Student: The target is an XRE family transcriptional regulator (the chain shown may be one domain of it), and the binder is a nanobody. Residues are numbered sequentially along each chain.
Target sequence: MNKYVTQLLEAVRKKTGCDTSDAVRWLAEQAGVSERTAWYWKQQEKLRTATEKNLGRIAEKLKR
Starting nanobody sequence: EVQLVESGGGLVQPGGSLRLSCAASGGTSSTWGDGWFRQAPGKEREFVAAIFPSSGRTAYADSVKGRFTISADNSKNTAYLQMNSLKPEDTAVYYCAKFDRDLYEDWGQGTLVTVSS
Every structure here is modelled, and every change in binding is a computed one that nobody has measured. Trial 1 combines p.Arg101Val and p.Glu105Gln, both in CDR3. In the starting design, Arg101 forms a salt bridge with the target's Glu29 and backbone hydrogen bonds to its Trp26 and Gln30, while Glu105 forms a salt bridge with the target's Lys15. What happens when both charges go?

Tutor: The pair is computed to be unfavorable, so the starting design remains the working design. The model gives no trustworthy placement for Val101 or Gln105. Each mutation removes a charge that has an opposite partner on the target, which may explain the drop, but the trial cannot say which loss matters.

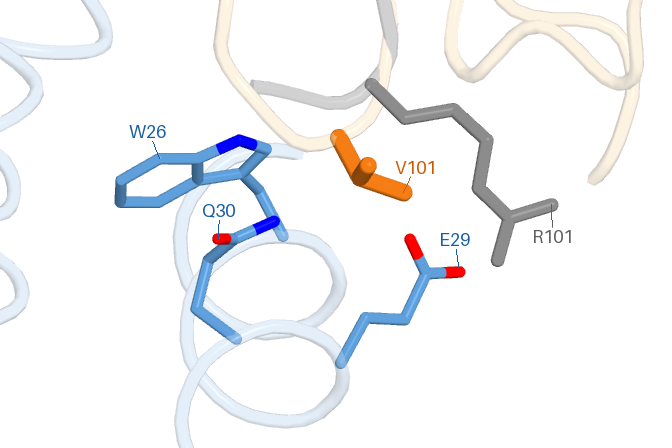
Close-up of p.Arg101Val with the target's Trp26, Glu29 and Gln30; the old side chain is gray, the new one orange and the target residues blue. Only one of the repeated predictions is pictured each time, with dashes for its possible hydrogen bonds; the description keeps to bonds found in a majority of the models.

Student: Trial 2 pairs p.Ser55Tyr in CDR2 with p.Tyr104Trp in CDR3. Ser55 only grazes the target's Asp22 and Arg25. Tyr104 hydrogen-bonds to the target's Arg64 and lies against it. Do larger aromatic rings help here?

Tutor: Computed binding goes down, and neither mutation is kept. Where the two new rings would sit is left unresolved. Both replacements are bulkier than the originals, so crowding is a possible cause, though the two effects cannot be separated.

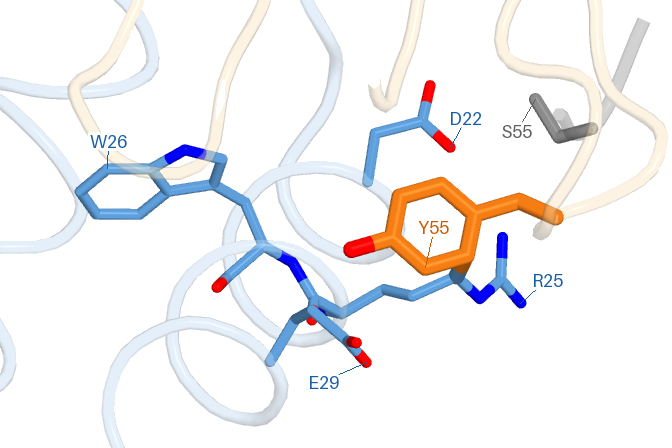
Close-up of p.Ser55Tyr with the target's Asp22, Arg25, Trp26 and Glu29.

Student: Trial 3 is a single mutation in CDR2, p.Phe52His. Phe52 packs against the target's Cys18 and Asp22. Could histidine, smaller and more polar, do the same job?

Tutor: In the prediction, the variant scores below the working design, which stays unchanged. No dependable position emerges for His52, so there are no new contacts to compare, and the reason stays open.

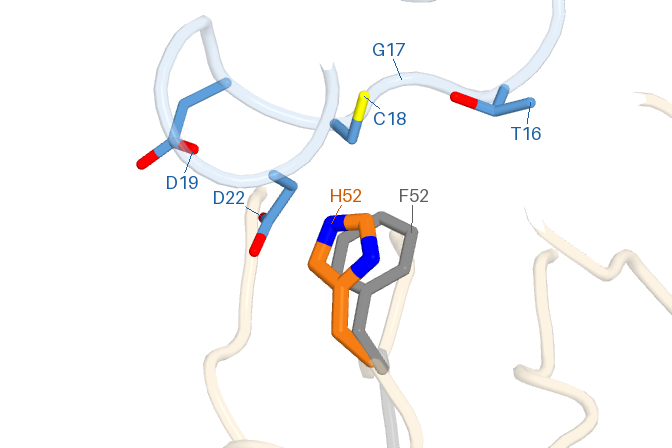
Close-up of p.Phe52His, laid onto the earlier design's pose, with the target's Thr16, Gly17, Cys18, Asp19 and Asp22.

Student: Trial 4 is p.Ser54Asp, also in CDR2. Ser54 makes only slight contact with the target's Arg25. Would a negative charge near that arginine pay off?

Tutor: This one is computed to be unfavorable, and Ser54 stays. On paper the opposite charges should attract, but the model places Asp54 too uncertainly to show any such pairing. The contacts don't explain the loss.

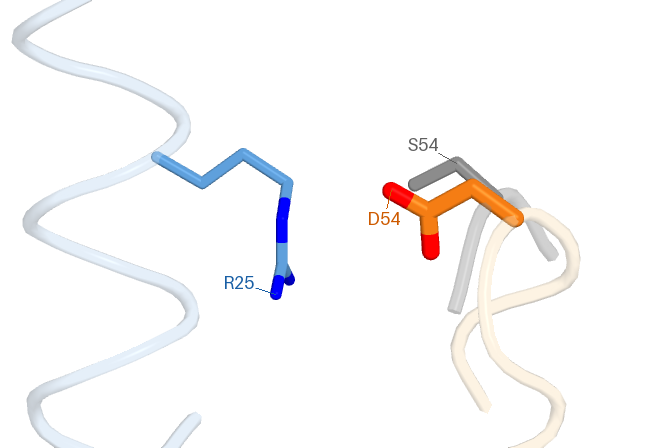
Close-up of p.Ser54Asp, laid onto the earlier design's pose, with the target's Arg25.

Student: Trial 5 joins p.Asp34Met in CDR1 with p.Tyr104Arg in CDR3. Asp34 has no steady contact with the target. Tyr104 still has its hydrogen bond to, and packing against, the target's Arg64. What does the prediction make of a positive charge facing Arg64?

Tutor: Computed binding goes up, a plain gain, and both mutations are carried forward. Yet Met34 still has no steady target contact, and Arg104 sits near Arg64, a residue of the same charge. Nothing in those contacts accounts for the improvement, and the trial doesn't show which mutation brings it.

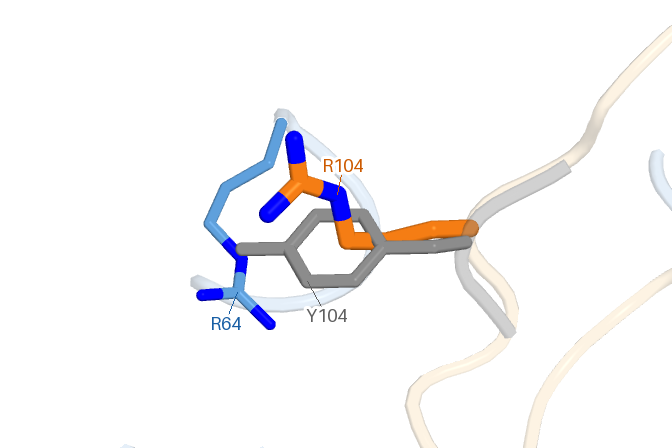
Close-up of p.Tyr104Arg with the target's Arg64.

Student: The working design now carries Met34 and Arg104. Trial 6 is p.Arg104Ile, which removes the positive charge sitting close to the target's Arg64. Does easing that repulsion help?

Tutor: It is computed to be strongly unfavorable, so Arg104 stays. Ile104 gets no reliable placement. Perhaps this position suits a polar side chain better than a purely greasy one; relief from like charges, at any rate, is not enough to rescue the mutation.

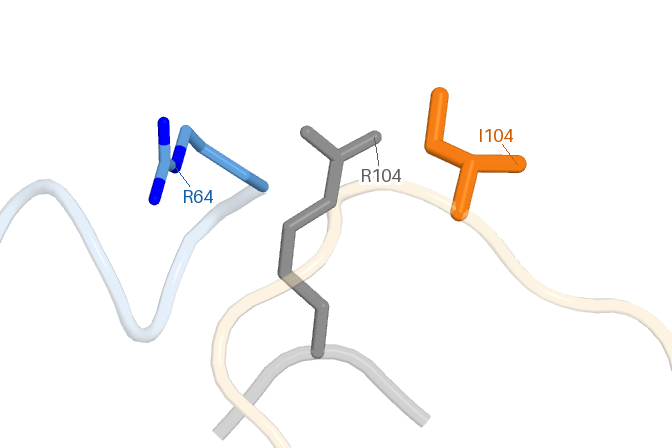
Close-up of p.Arg104Ile, laid onto the earlier design's pose, with the target's Arg64.

Student: Trial 7 is p.Phe52His once more, this time on the design with Met34 and Arg104. Phe52 still packs against the target's Cys18 and Asp22. Does the new background change the answer?

Tutor: Here the computed binding is essentially level with the working design, and Phe52 is retained. His52 now has a clear place: it keeps the packing on Asp22 but loses Cys18. Retaining part of the surface may be why little changes. Why the same mutation fares worse on the starting design is not clear from the contacts.

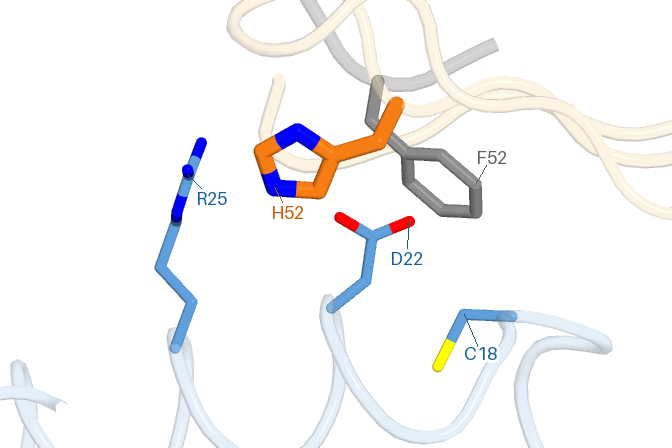
Close-up of p.Phe52His with the target's Cys18, Asp22 and Arg25.

Student: Trial 8 brings together p.Arg57Ile in CDR2 and p.Phe99Arg in CDR3. Arg57 forms salt bridges with the target's Asp19 and Asp22. Phe99 packs on the target's Lys15 and Thr16. In effect, a positive charge leaves one place and appears in another.

Tutor: The double mutant scores far below the working design in the prediction, and neither mutation is kept. Both new side chains lack a believable position. A likely reading is charge mismatch: two target aspartates lose their partner, and a new arginine arrives near Lys15. How much each mutation contributes is unknown.

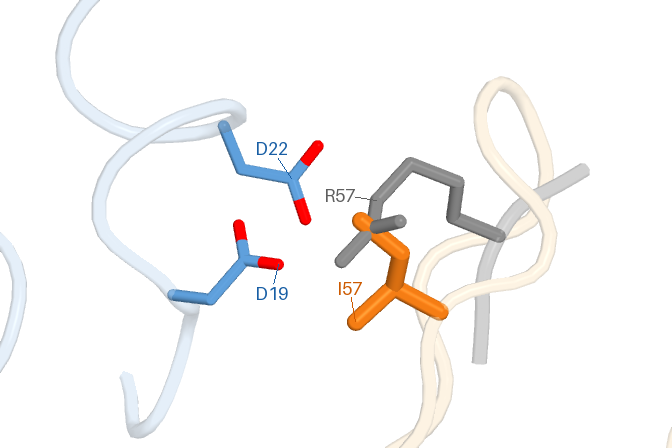
Close-up of p.Arg57Ile with the target's Asp19 and Asp22.

Student: Trial 9 is p.Leu103His in CDR3. Leu103 packs on the target's Val12, Thr16, Trp26 and Leu62, and its backbone hydrogen-bonds to Lys15. Can a polar ring take that spot?

Tutor: Computed binding goes down by a large margin, and Leu103 stays. The model can't settle His103 into the interface. Histidine is more polar than leucine, which probably suits it poorly to a surface built largely from Val12, Trp26 and Leu62.

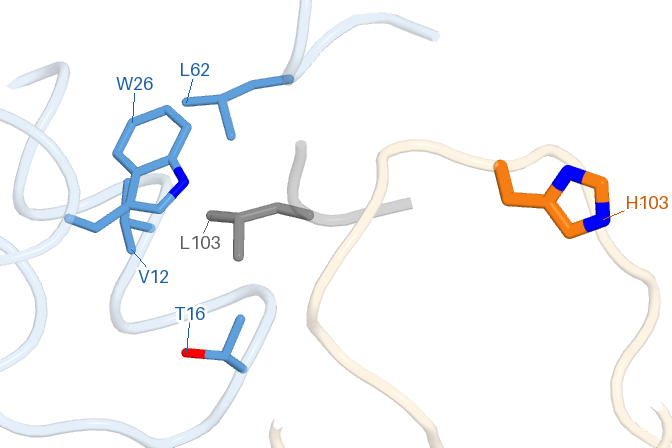
Close-up of p.Leu103His, laid onto the earlier design's pose, with the target's Val12, Thr16, Trp26 and Leu62.

Student: Trial 10 tests p.Arg57Leu in CDR2 by itself. Arg57 holds its salt bridges with the target's Asp19 and Asp22. What if that side chain is greasy instead?

Tutor: The swap is computed to be unfavorable, and the arginine remains. Leu57 just brushes Asp22, although the binder's Ser55 gains a hydrogen bond to that same aspartate. Leucine has no charge to offer the two acidic residues, which is the likely cause, and the Ser55 bond doesn't make up for it.

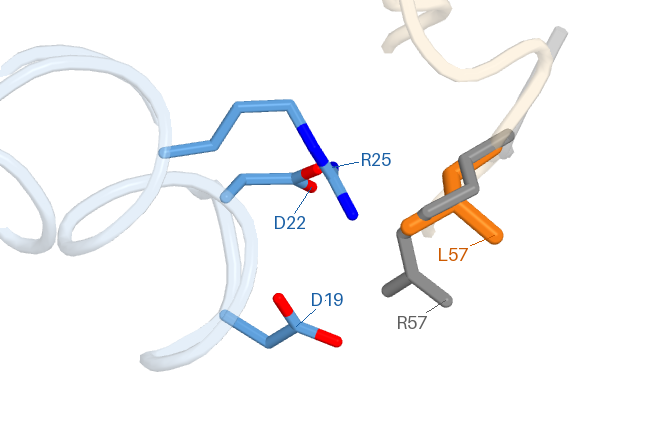
Close-up of p.Arg57Leu with the target's Asp19, Asp22 and Arg25.

Student: Trial 11 has two CDR3 mutations, p.Arg101Trp and p.Leu103Val. In the current model, Arg101 makes backbone hydrogen bonds to the target's Trp26 and Gln30. Leu103 packs on Val12, Thr16, Trp26 and Leu62, with its backbone bonded to Lys15.

Tutor: Together they score far below the working design in the prediction, so both original residues stay. Neither Trp101 nor Val103 is placed with any certainty. One side chain grows and loses its charge while the other shrinks; either change could disturb this region, and the trial can't tell them apart.

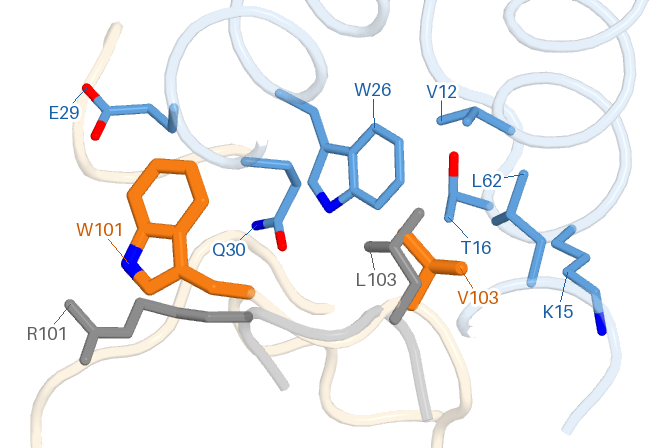
Close-up of p.Leu103Val and p.Arg101Trp with the target's Val12, Lys15, Thr16, Trp26, Glu29, Gln30 and Leu62.

Student: Trial 12 is p.Glu105Pro, in CDR3. Glu105 has its salt bridge with the target's Lys15, and proline can't form one. What does the prediction say?

Tutor: It is computed to be favorable, a plain gain, and Pro105 joins the working design. Pro105 itself only skims the target's Lys15 and Arg64. Elsewhere, the binder's Phe52 now packs on Gly17, and its Asp102 hydrogen-bonds to Gln30. Those added contacts may offset the lost salt bridge, which evidently isn't essential in the model.

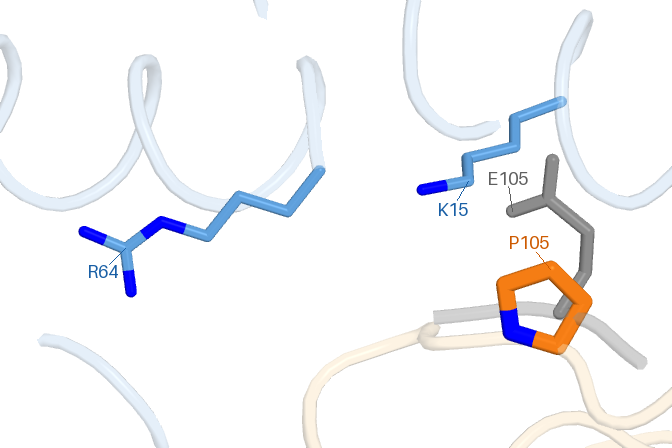
Close-up of p.Glu105Pro with the target's Lys15 and Arg64.

Student: The working design now has Met34, Arg104 and Pro105. Trial 13 is p.Leu103Tyr. Leu103 keeps its packing on the target's Val12, Thr16, Trp26 and Leu62 and its backbone bond to Lys15. Might a bigger, aromatic side chain cover more?

Tutor: Computed binding falls sharply, and Leu103 is kept. Tyr103 ends up without a credible placement. Tyrosine is larger than leucine and carries a polar hydroxyl, so a poor fit is the likely problem.

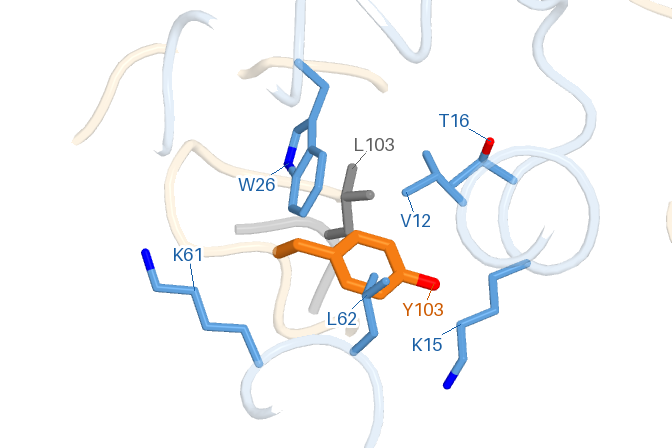
Close-up of p.Leu103Tyr with the target's Val12, Lys15, Thr16, Trp26, Lys61 and Leu62.

Student: Trial 14 goes smaller at the same position, with p.Leu103Val alone. The contacts at stake are again the target's Val12, Thr16, Trp26 and Leu62, plus the backbone bond to Lys15.

Tutor: The valine variant scores below the working design in the prediction, so leucine stays. Most of the interface survives: Val103 keeps the backbone bond and packs on Lys15, Thr16, Trp26 and Leu62, while the binder's Pro105 gains packing on Lys15. What disappears is Val12. Valine is smaller, and that missing reach probably costs some binding in the model.

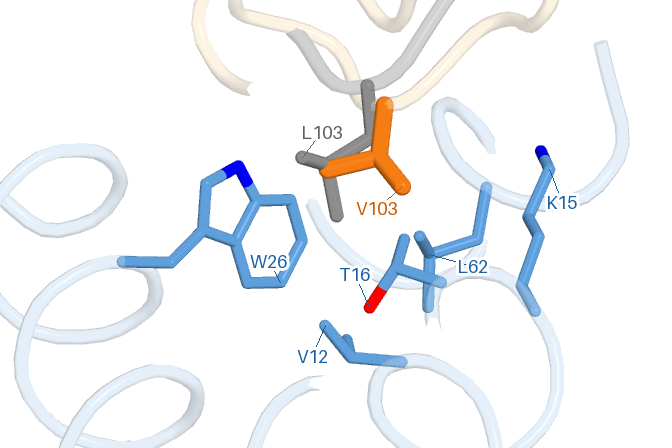
Close-up of p.Leu103Val with the target's Val12, Lys15, Thr16, Trp26 and Leu62.

Student: Trial 15 combines p.Arg57Lys in CDR2 with p.Phe99Ile in CDR3. Arg57 packs on the target's Asp19 and forms salt bridges with Asp19 and Asp22. Phe99 packs on Lys15 and Thr16. Here the charge is kept, and so is a greasy side chain.

Tutor: Even so, the pair is computed to be strongly unfavorable, and neither mutation is adopted. Lys57 keeps both salt bridges and adds a hydrogen bond to Ser21, but lies near the like-charged Arg25. Ile99 retains Thr16 and loses Lys15. The binder's Asp102 also loses its bond to Gln30. The smaller, non-aromatic Ile99 may be part of the cause, but the trial doesn't isolate it.

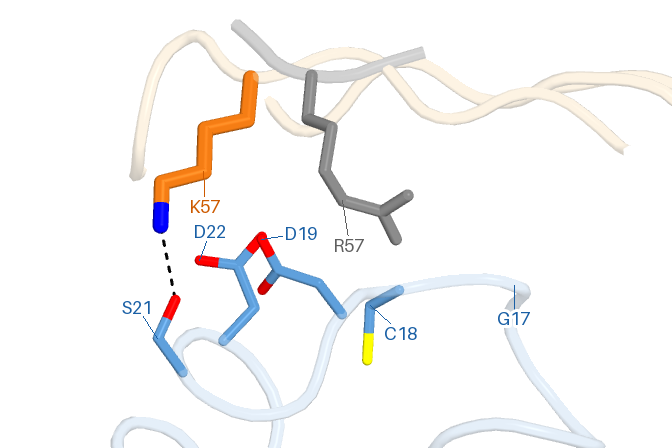
Close-up of p.Arg57Lys with the target's Gly17, Cys18, Asp19, Ser21 and Asp22.

Student: Trial 16 is p.Trp32Met in CDR1. Trp32 packs on the target's Asp22 and Trp26. Is a flexible greasy side chain an adequate stand-in?

Tutor: Computed binding goes down by a wide margin, and Trp32 stays. Met32 has no position the model can support. Methionine lacks tryptophan's broad aromatic surface, which is probably what this spot uses against Trp26.

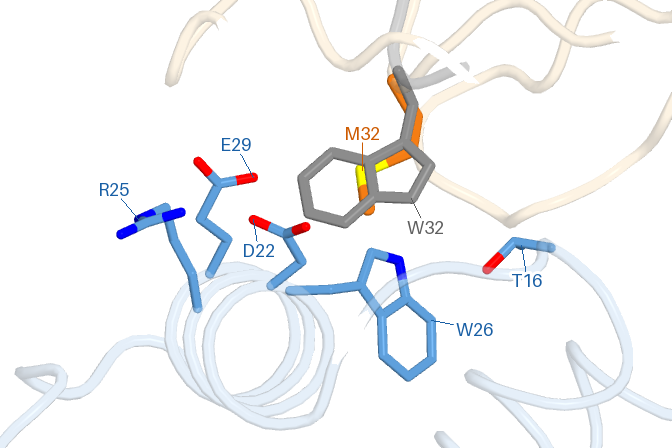
Close-up of p.Trp32Met with the target's Thr16, Asp22, Arg25, Trp26 and Glu29.

Student: Trial 17 makes two CDR3 arginines neutral: p.Arg101Gln and p.Arg104Gln. Arg101 has backbone hydrogen bonds to the target's Trp26 and Gln30. Arg104 sits close to the like-charged Arg64.

Tutor: The double mutant is computed to be unfavorable, and both arginines are retained. Gln101 preserves the backbone bonds. The Gln104 side chain even hydrogen-bonds to the backbone of Lys61 and packs on Arg64, but the binder's Asp102 loses its bond to Gln30. Losing positive charge near the target's Glu29 may contribute, though the two mutations can't be told apart.

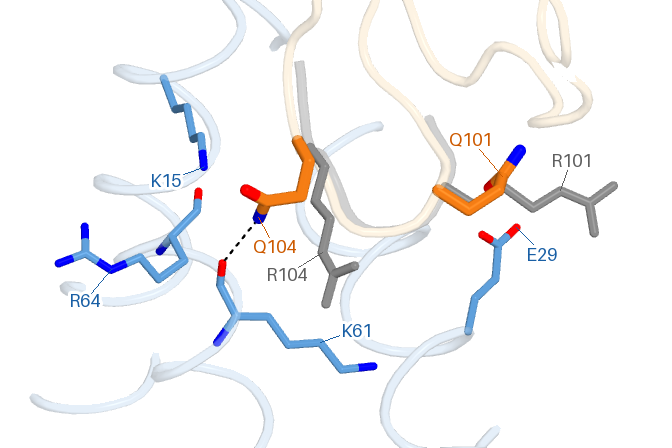
Close-up of p.Arg101Gln and p.Arg104Gln with the target's Lys15, Glu29, Lys61 and Arg64.

Student: Trial 18 is p.Ala50Leu in CDR2. Ala50 barely reaches the target's Thr16. What does a larger greasy side chain do there?

Tutor: It scores far above the working design in the prediction, and Leu50 is carried forward. Leu50 packs on the target's Cys18. Around it, the binder's Phe37 and Phe47 now pack on Thr16, and Phe52 on Asp22. In exchange, Trp32 gives up Asp22, and Phe52 gives up Gly17 and Cys18. The extra greasy bulk likely fills space that alanine leaves unused.

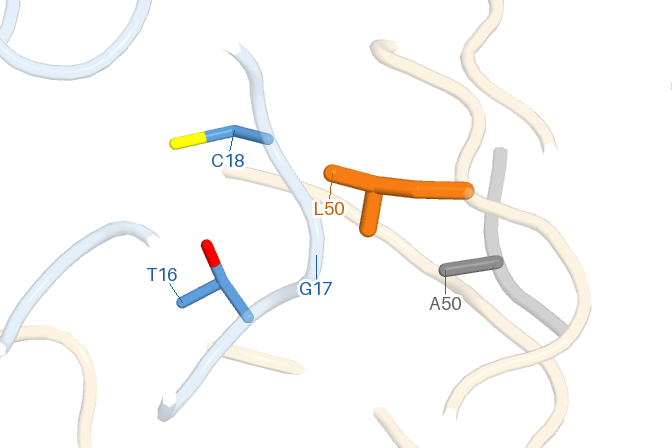
Close-up of p.Ala50Leu with the target's Thr16, Gly17 and Cys18.

Student: Which design is the overall best, and how does it differ from the start?

Tutor: It is the one with p.Asp34Met, p.Ala50Leu, p.Tyr104Arg and p.Glu105Pro, and its computed binding is far above that of the starting design.
Final nanobody sequence: EVQLVESGGGLVQPGGSLRLSCAASGGTSSTWGMGWFRQAPGKEREFVALIFPSSGRTAYADSVKGRFTISADNSKNTAYLQMNSLKPEDTAVYYCAKFDRDLRPDWGQGTLVTVSS

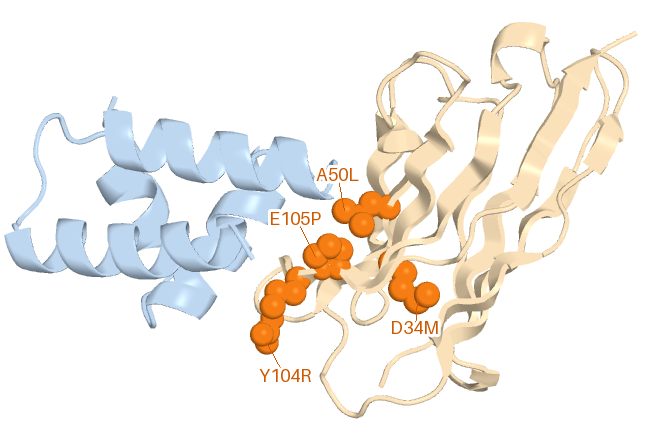
The whole final complex, with the target in pale blue, the binder in pale orange and the side chains that differ from the start as orange spheres.

Student: What does this target want from a binder?

Tutor: The predictions favor a greasy center with charges matched around it. Leu103 is the clearest case: histidine, tyrosine and valine each lower computed binding on their own, so keep a leucine against Val12, Thr16, Trp26 and Leu62. At position 32, keep the broad aromatic tryptophan rather than methionine. At position 50, favor leucine over alanine, beside Cys18.

Position 57 wants a positive charge facing Asp19 and Asp22, since leucine alone is unfavorable there. Lysine is tested only alongside a change at Phe99, so its own merit is unknown. An aromatic at 99 and an arginine at 101, near Glu29, also look worth keeping, but their replacements are tried only in pairs. Asp102 pairs with the target's Lys61 and is never varied.

Some positions are less settled. Phe52 tolerates histidine in one background but not in the other. Arg104 is favored over isoleucine, though it arrives together with Met34 and the contacts don't explain its benefit. Proline at 105 is favored over glutamate despite the lost salt bridge, so not every charge pair is worth protecting.

What to avoid: polar or ill-sized replacements for Leu103, loss of the positive charge at 57, and an aspartate at 54, even with Arg25 nearby.